# Helical minibinders against a helix-turn-helix protein

How can a small helical protein cover a surface where aromatic and aliphatic side chains lie among charged ones? Covering nonpolar groups releases water, but covering a charge is costly unless a partner replaces that water. The target posing this problem is a helix-turn-helix type 11 domain-containing protein from Eubacteriales.

Target sequence: MEAKTLTSTDRQLLLYDIFKSCEQISFEEITSRLPVGRKMIQRDIRMLTDAGLICVRYSRKDRAYVHSGQKSVFQESAEGRYRTHLLKLRRIATLMTQLYMVDDSYYFGDSENVYTCKMCYYDLFPDASERMRQRDFEQLNRIGYDISYDNTQRRYFMWEDNGLREDFGVYRENGKLKRI

Starting binder, with 69 residues and two helices: SEEERLEAFFKKYFAEKGAIKAELRDELRANRGKLDFDEQWDVVKKYLKRMEALKEEYKALFAEEFDNQ

Computed backbone of the complex, before any changes:
Amino acid sequence: MEAKTLTSTDRQLLLYDIFKSCEQISFEEITSRLPVGRKMIQRDIRMLTDAGLICVRYSRKDRAYVHSGQKSVFQESAEGRYRTHLLKLRRIATLMTQLYMVDDSYYFGDSENVYTCKMCYYDLFPDASERMRQRDFEQLNRIGYDISYDNTQRRYFMWEDNGLREDFGVYRENGKLKRI
Amino acid sequence: SEEERLEAFFKKYFAEKGAIKAELRDELRANRGKLDFDEQWDVVKKYLKRMEALKEEYKALFAEEFDNQ
Repeated sequence: MEAKTLTSTDRQLLLYDIFKSCEQISFEEITSRLPVGRKMIQRDIRMLTDAGLICVRYSRKDRAYVHSGQKSVFQESAEGRYRTHLLKLRRIATLMTQLYMVDDSYYFGDSENVYTCKMCYYDLFPDASERMRQRDFEQLNRIGYDISYDNTQRRYFMWEDNGLREDFGVYRENGKLKRI
Repeated sequence: SEEERLEAFFKKYFAEKGAIKAELRDELRANRGKLDFDEQWDVVKKYLKRMEALKEEYKALFAEEFDNQ
């Protein structure tokens, strides 16, 4: 197994997820999760801020980054490859927020009514190419989403097997639930 | 059988969880294009809290039904 090298996009999305889930977070906590230094974290915060995804400031009193309470605003003056990168961050962040509405892989109901990751993607981005969707799903998987095609059901699932094992001591084997 | 009991148990759990997700879908779709990223996350967090509460309820029920297995 090879050690994964985080791209700048990986790092920025993981940092976004951290800020999304925490009211405040210290520099030390960020570096415990992301193996990069202060300069790079500051650049990532600037990019996420320019993308309109966060609005944070460093509080010397709390020795942590805190949410400023101000509205997150996309930097419309961004141009060229920088703007393209910010728009990619926004597209992936939208998916990170919206994919909670897709059906679980343990859905036992009518398969005709399953709301899949692919359906969610094209509802959000109806003009996107298949290549863009593939890249975006690959990007999500790089940062810890488990989106893959199930050949038996011929659809994409976001798999939650680790959650059931941890919470119930139950796992999925050949589509069936088993106790440990 | 234990397999049949597990399937019945989680069928109920995932049906209730799926109902919460359907409400989330309806709210996000009704507000498509009207919410900034923070507002979208506030909507989602509301339903995540409900799903977490559901999970805790079912963890307790699971222990009751399968604790002596």

Nothing here is measured: every structure and outcome is a computed prediction. Each round makes substitutions in the parent, the best binder so far, and is compared with it.

## The middle of the site

What do K11L, R32V and Q40Y do together? Binder K11 has no steady contact, R32 hydrogen-bonds to the backbone of target D123, and Q40 to target Q98. The set is predicted to weaken binding. Both hydrogen bonds disappear, while L11 only grazes target Y106, so polar contacts seem to be surrendered for little return.

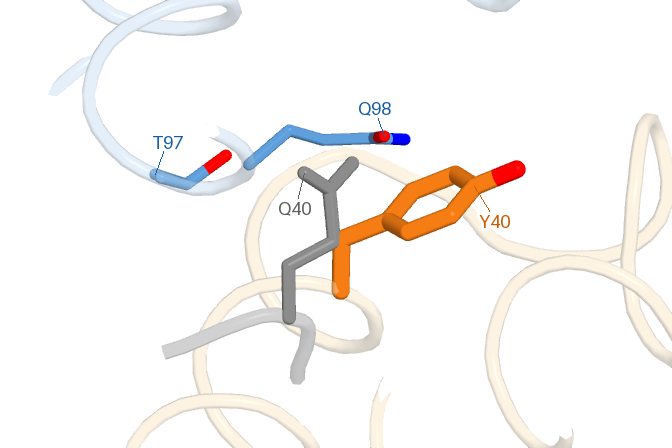
Q40Y near target T97 and Q98, with the old side chain gray, the new one orange and target residues blue. Here and below, any dashes link polar atoms that lie close in one sampled model; the discussion ignores those that don't recur across predictions.

How do L24M and Q69W fare? Binder L24 rests against target Y100 and M101, while Q69 has no regular partner. Predicted binding is essentially unchanged, and the parent stays. M24 keeps the same neighbors, as suits a similarly sized nonpolar residue, and W69 finds none.

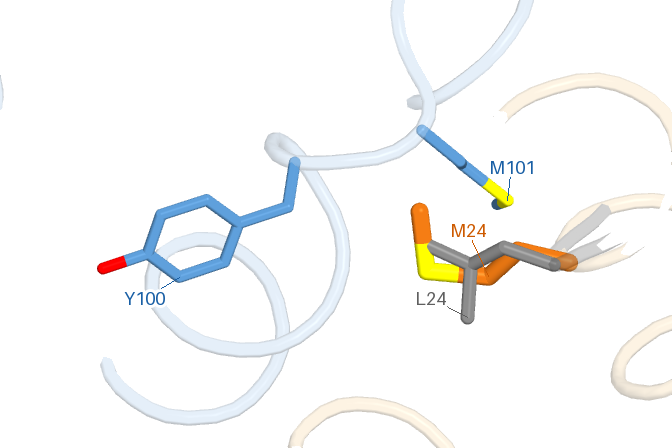
L24M beside target Y100 and M101.

What follows from R25K with L48P? Binder R25 pairs with target D103, lies against M101 and Y115, and hydrogen-bonds to the M101 backbone; binder L48 touches target Y100. The calculation disfavors the pair. K25 keeps the salt bridge but loses the hydrogen bond and Y115. P48 leaves Y100, and since proline cannot donate a backbone hydrogen bond, it may also distort the second helix.

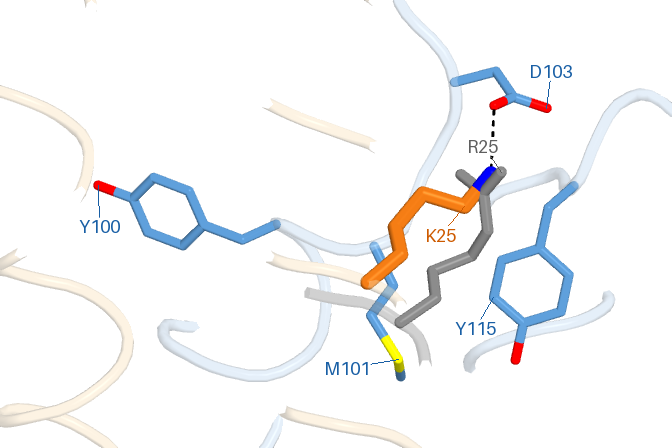
R25K among target Y100, M101, D103 and Y115.

## The nonpolar patches and nearby charges

What happens with F10Y, F14L and L48V? Binder F10 contacts target L164, F168, V170 and L177; F14 contacts target D104, Y106 and L164; and L48 meets target Y100. Computed binding holds level, so the parent is retained. Y10 exchanges F168 and V170 for Y106, L14 exchanges L164 for packing and a backbone hydrogen bond with target Y107, and V48 still reaches Y100. Gains and losses apparently balance.

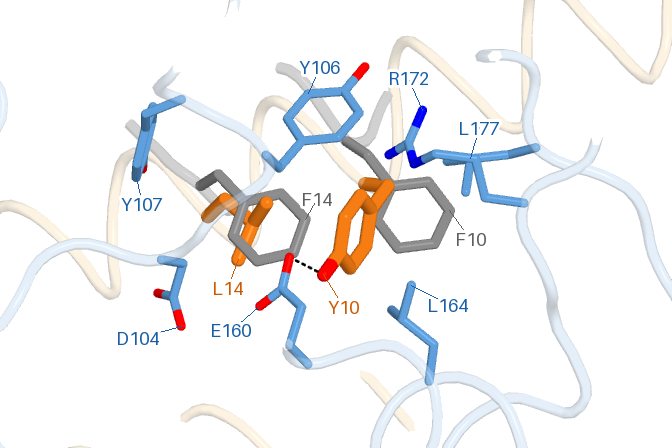
F10Y and F14L near target D104, Y106, Y107, L164 and L177.

What is the effect of R25F, Q40F and K59N? Binder R25 engages target M101, D103 and Y115, Q40 bonds to target Q98, and K59 lies along target F168. The combination is predicted to diminish binding sharply. No reliable bound arrangement emerges, so new contacts cannot be read. Phenylalanine can replace neither a salt bridge nor a side-chain hydrogen bond, which may contribute.

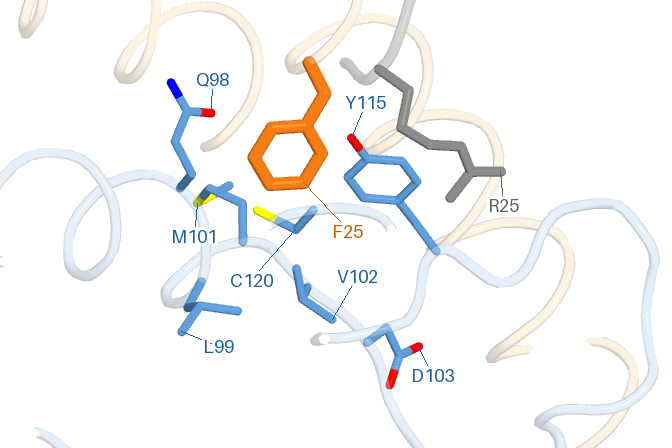
R25F with target M101, D103 and Y115.

How does the interface respond to F14H, L24F and R29Q? Binder F14 touches target D104, Y106 and L164, L24 touches target Y100 and M101, and R29 lies on target Y115 and pairs with D123. These substitutions are predicted to weaken binding. F24 keeps its neighbors, but the more polar H14 only brushes D104 and L164, and Q29 loses both partners. Either loss could be responsible.

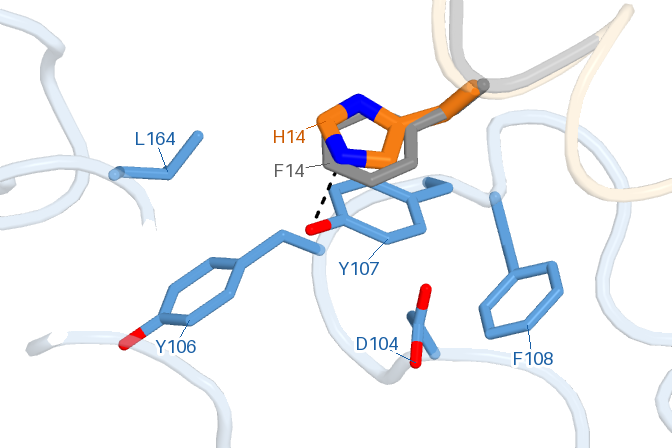
F14H near target D104, Y106 and L164.

## The second helix and its neighbors

Where do D38Q and D67L lead? Binder D38 hydrogen-bonds to target S72, and D67 has no lasting contact. The pair is predicted to boost binding and becomes the parent. Q38 and L67 merely skim target H67 and R179, respectively. Elsewhere, binder K11 and F14 gain target F108, while R32 and D36 lose their partners. Removing negative charge may help against a target with many acidic residues, but the contacts offer no clear explanation.

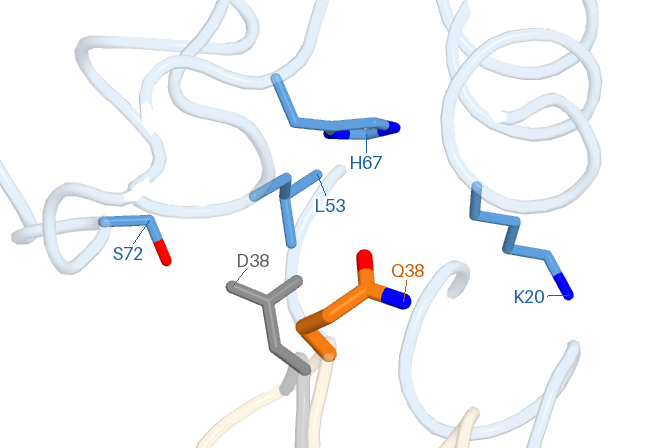
D38Q near target K20, L53, H67 and S72.

What comes of L24M, V44E and Y58F? Binder L24 contacts target Y100 and M101, V44 contacts target T97 and Y100, and Y58 contacts target F168. The calculation strongly disfavors this set. F58 keeps its partner, but M24 and E44 both lose Y100. Since L24M was tolerated earlier, the likeliest cause is the carboxylate at 44, placed where a nonpolar group fitted.

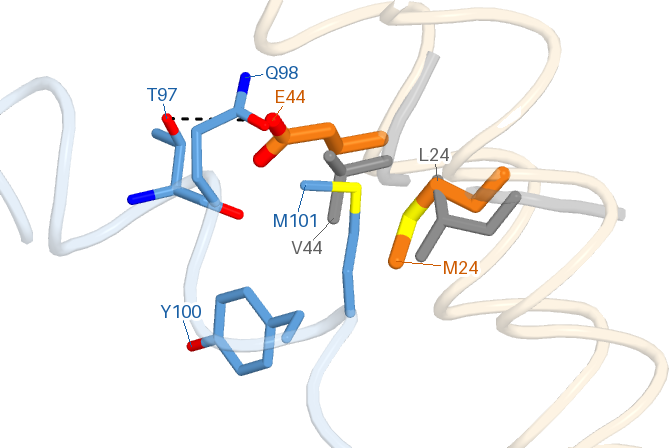
V44E and L24M beside target T97, Q98, Y100 and M101.

## Along the first helix

What changes with F10L and D26A? Binder F10 sits among target L164, F168, V170 and L177, whereas D26 has no steady partner. Predicted binding stays about the same, and neither is kept. A26 remains unengaged, and L10 trades V170 for target F108. Binder F9 and Y13 now reach F168, perhaps compensating for the smaller side chain.

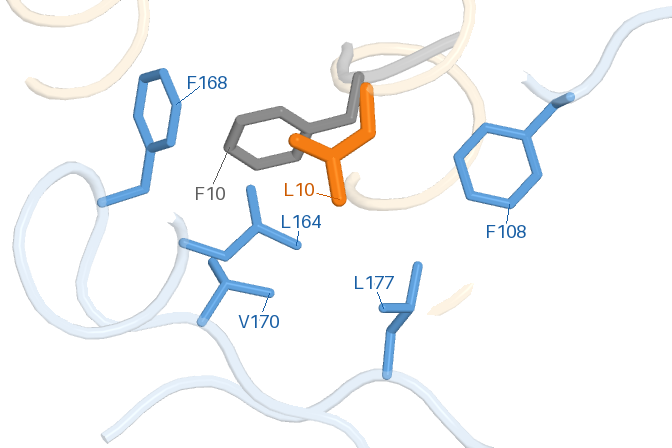
F10L among target F108, L164, F168, V170 and L177.

How do L6F, R25Q and F37H work out? Binder L6 lies along target L177, K178 and R179; R25 engages target M101, D103 and Y115; and F37 nestles among target L53, R90, A93 and T94. Together they are predicted to diminish binding. F6 adds target V170, but Q25 loses the salt bridge despite keeping the backbone hydrogen bond. H37 bonds to target Y16 while leaving R90 and T94. Lost charge pairing and packing probably outweigh the additions.

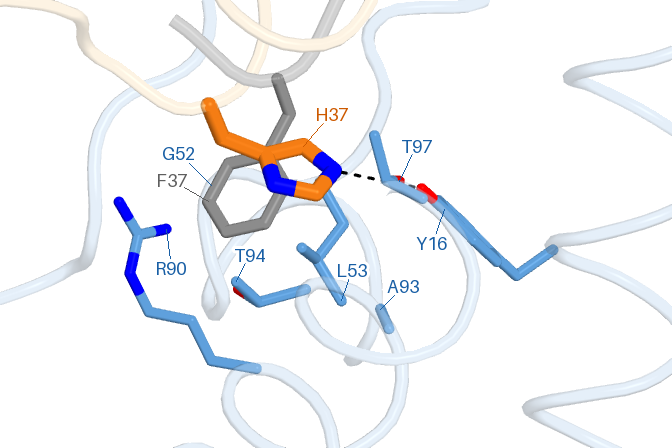
F37H near target Y16, L53, R90, A93 and T94.

What about E7Q, R25K and R29H? Binder E7 grazes target F108 and G175 through L177, R25 has the same partners as before, and R29 now rests only on target Y115. The calculation finds little difference, leaving the parent in place. Q7 and H29 make only faint contacts. K25 loses the backbone hydrogen bond but retains the packing and the D103 salt bridge. Lysine thus seems acceptable, which points toward proline as the earlier problem in R25K with L48P.

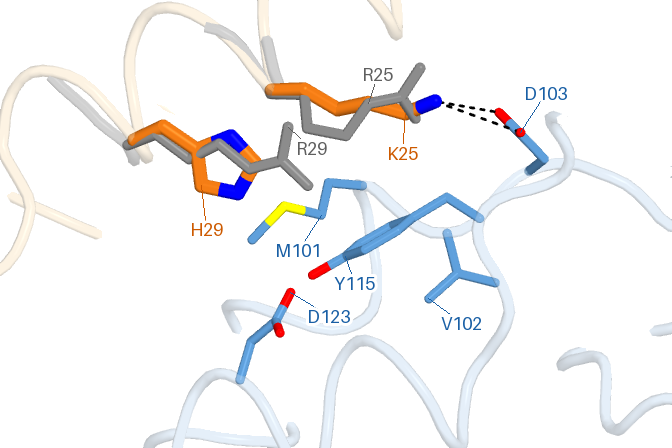
R25K and R29H near target M101, D103, Y115 and D123.

What results from L24G, D26A and L61K? Binder L24 touches target Y100 and M101; D26 and L61 have no steady target contact. The trio is predicted to strengthen binding and becomes the parent. G24 scarcely reaches M101, and A26 and K61 remain unengaged. However, binder K21 now lies against M101, and R29 regains its salt bridge to target D123. Removing bulk may let the helix settle differently, though no substitution can be credited individually.

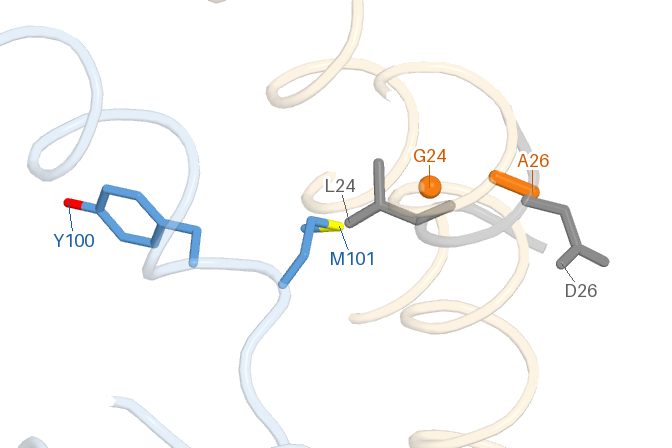
L24G and D26A, shown with target Y100 and M101.

## Around target F168 and the acidic loop

How do F10L and E65F compare with this parent? Binder F10 still meets target L164, F168, V170 and L177, and E65 has no regular partner. Computed binding is similar, so the parent stands. L10 keeps only L164 and F168, and F65 finds no partner. Binder F9 and Y13 again move onto F168, possibly offsetting the loss.

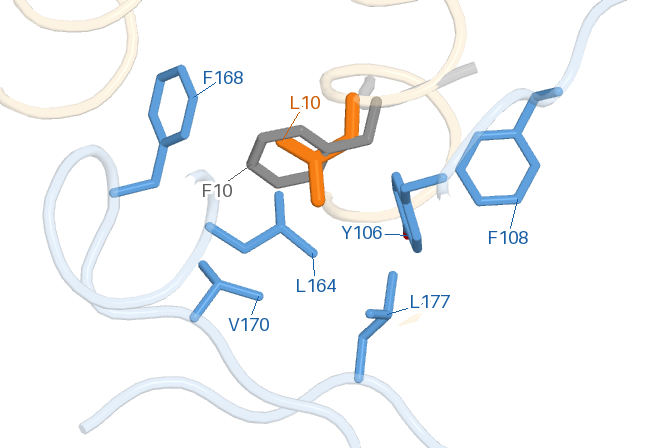
F10L with target L164, F168, V170 and L177.

What if Y58M accompanies F10L and E65F? Binder Y58 lies against target F168, which F10 also touches, while E65 is unengaged. Predicted binding is again level, and nothing carries forward. L10 reaches L164, F168 and L177, and F65 stays free. M58 maintains the F168 contact, suggesting that it needs no aromatic ring.

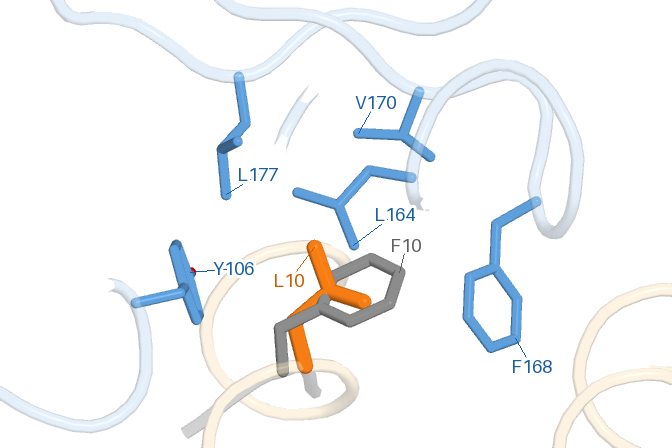
F10L near target Y106, L164, F168, V170 and L177.

What does G18A do alongside E65F? Binder G18 lightly touches target D103, and E65 has no lasting contact. The calculation is indifferent, and the parent remains. A18 touches D103 just as lightly and F65 gains nothing, so the added methyl group seems to fit without contributing.

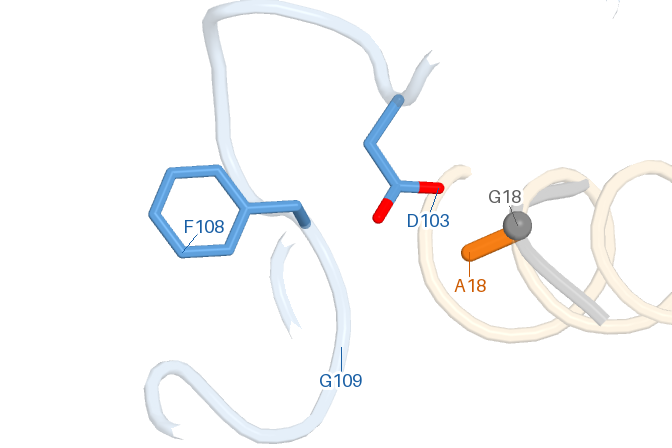
G18A near target D103, F108 and G109.

What follows from E3K, F10W and R25E? Binder E3 pairs with target K176, F10 occupies the patch around target F168, and R25 pairs with target D103 while touching M101 and Y115. The set is disfavored by the calculation. K3 loses its partner, W10 leaves L164 and F168 while gaining target F108, and E25 keeps only Y115 and sits near the like charge of target D123. The charge reversals probably hurt, though tryptophan may share the blame.

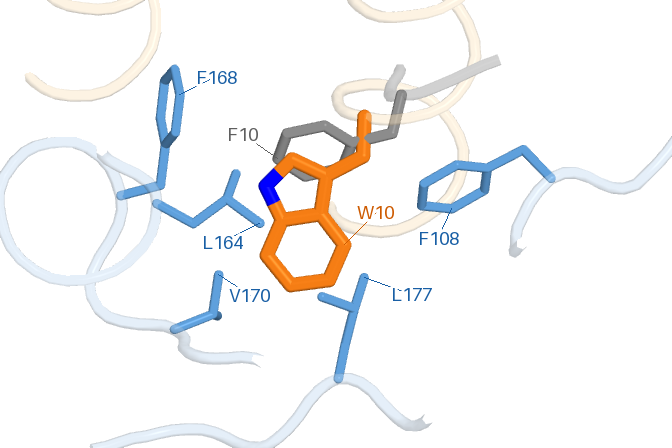
F10W among target F108, L164, F168, V170 and L177.

## What this target wants

The best design carries D38Q, D67L, L24G, D26A and L61K. It is predicted to bind much more strongly than the start, with a confidently modelled interface.

Final sequence: SEEERLEAFFKKYFAEKGAIKAEGRAELRANRGKLDFQEQWDVVKKYLKRMEALKEEYKAKFAEEFLNQ

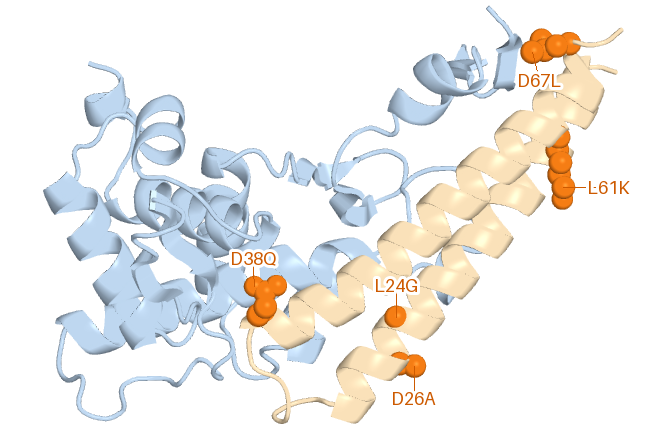
The final complex, with the target pale blue, the binder pale orange and side chains that differ from the start as orange spheres.

The predictions favor nonpolar side chains at binder 10 and 14 near target L164, at 37 against target L53 and A93, and at 44 and 48 against target Y100. Binder W41 also covers Y100, while L6 meets target L177, and Y58 and F62 meet target F168. Within the combinations tried, leucine serves at 10 or 14, valine at 48 and methionine at 58, and position 24 needs no side chain.

Around this packing, the modelled interface pairs opposite charges. Binder 25 appears to need arginine or lysine for target D103. Binder K17 and K21 face target D104, R29 faces target D123 and K55 faces target D167, while binder E2 and E3 meet target R179 and K176.

Although each was tried only alongside other substitutions, the predictions argue against a carboxylate at 44, proline at 48, histidine at 14 or 37, aromatic residues at 40, and losing the positive charge at 25. Adding large aromatics at 65 or 69, where they find no target partner, brings no predicted benefit.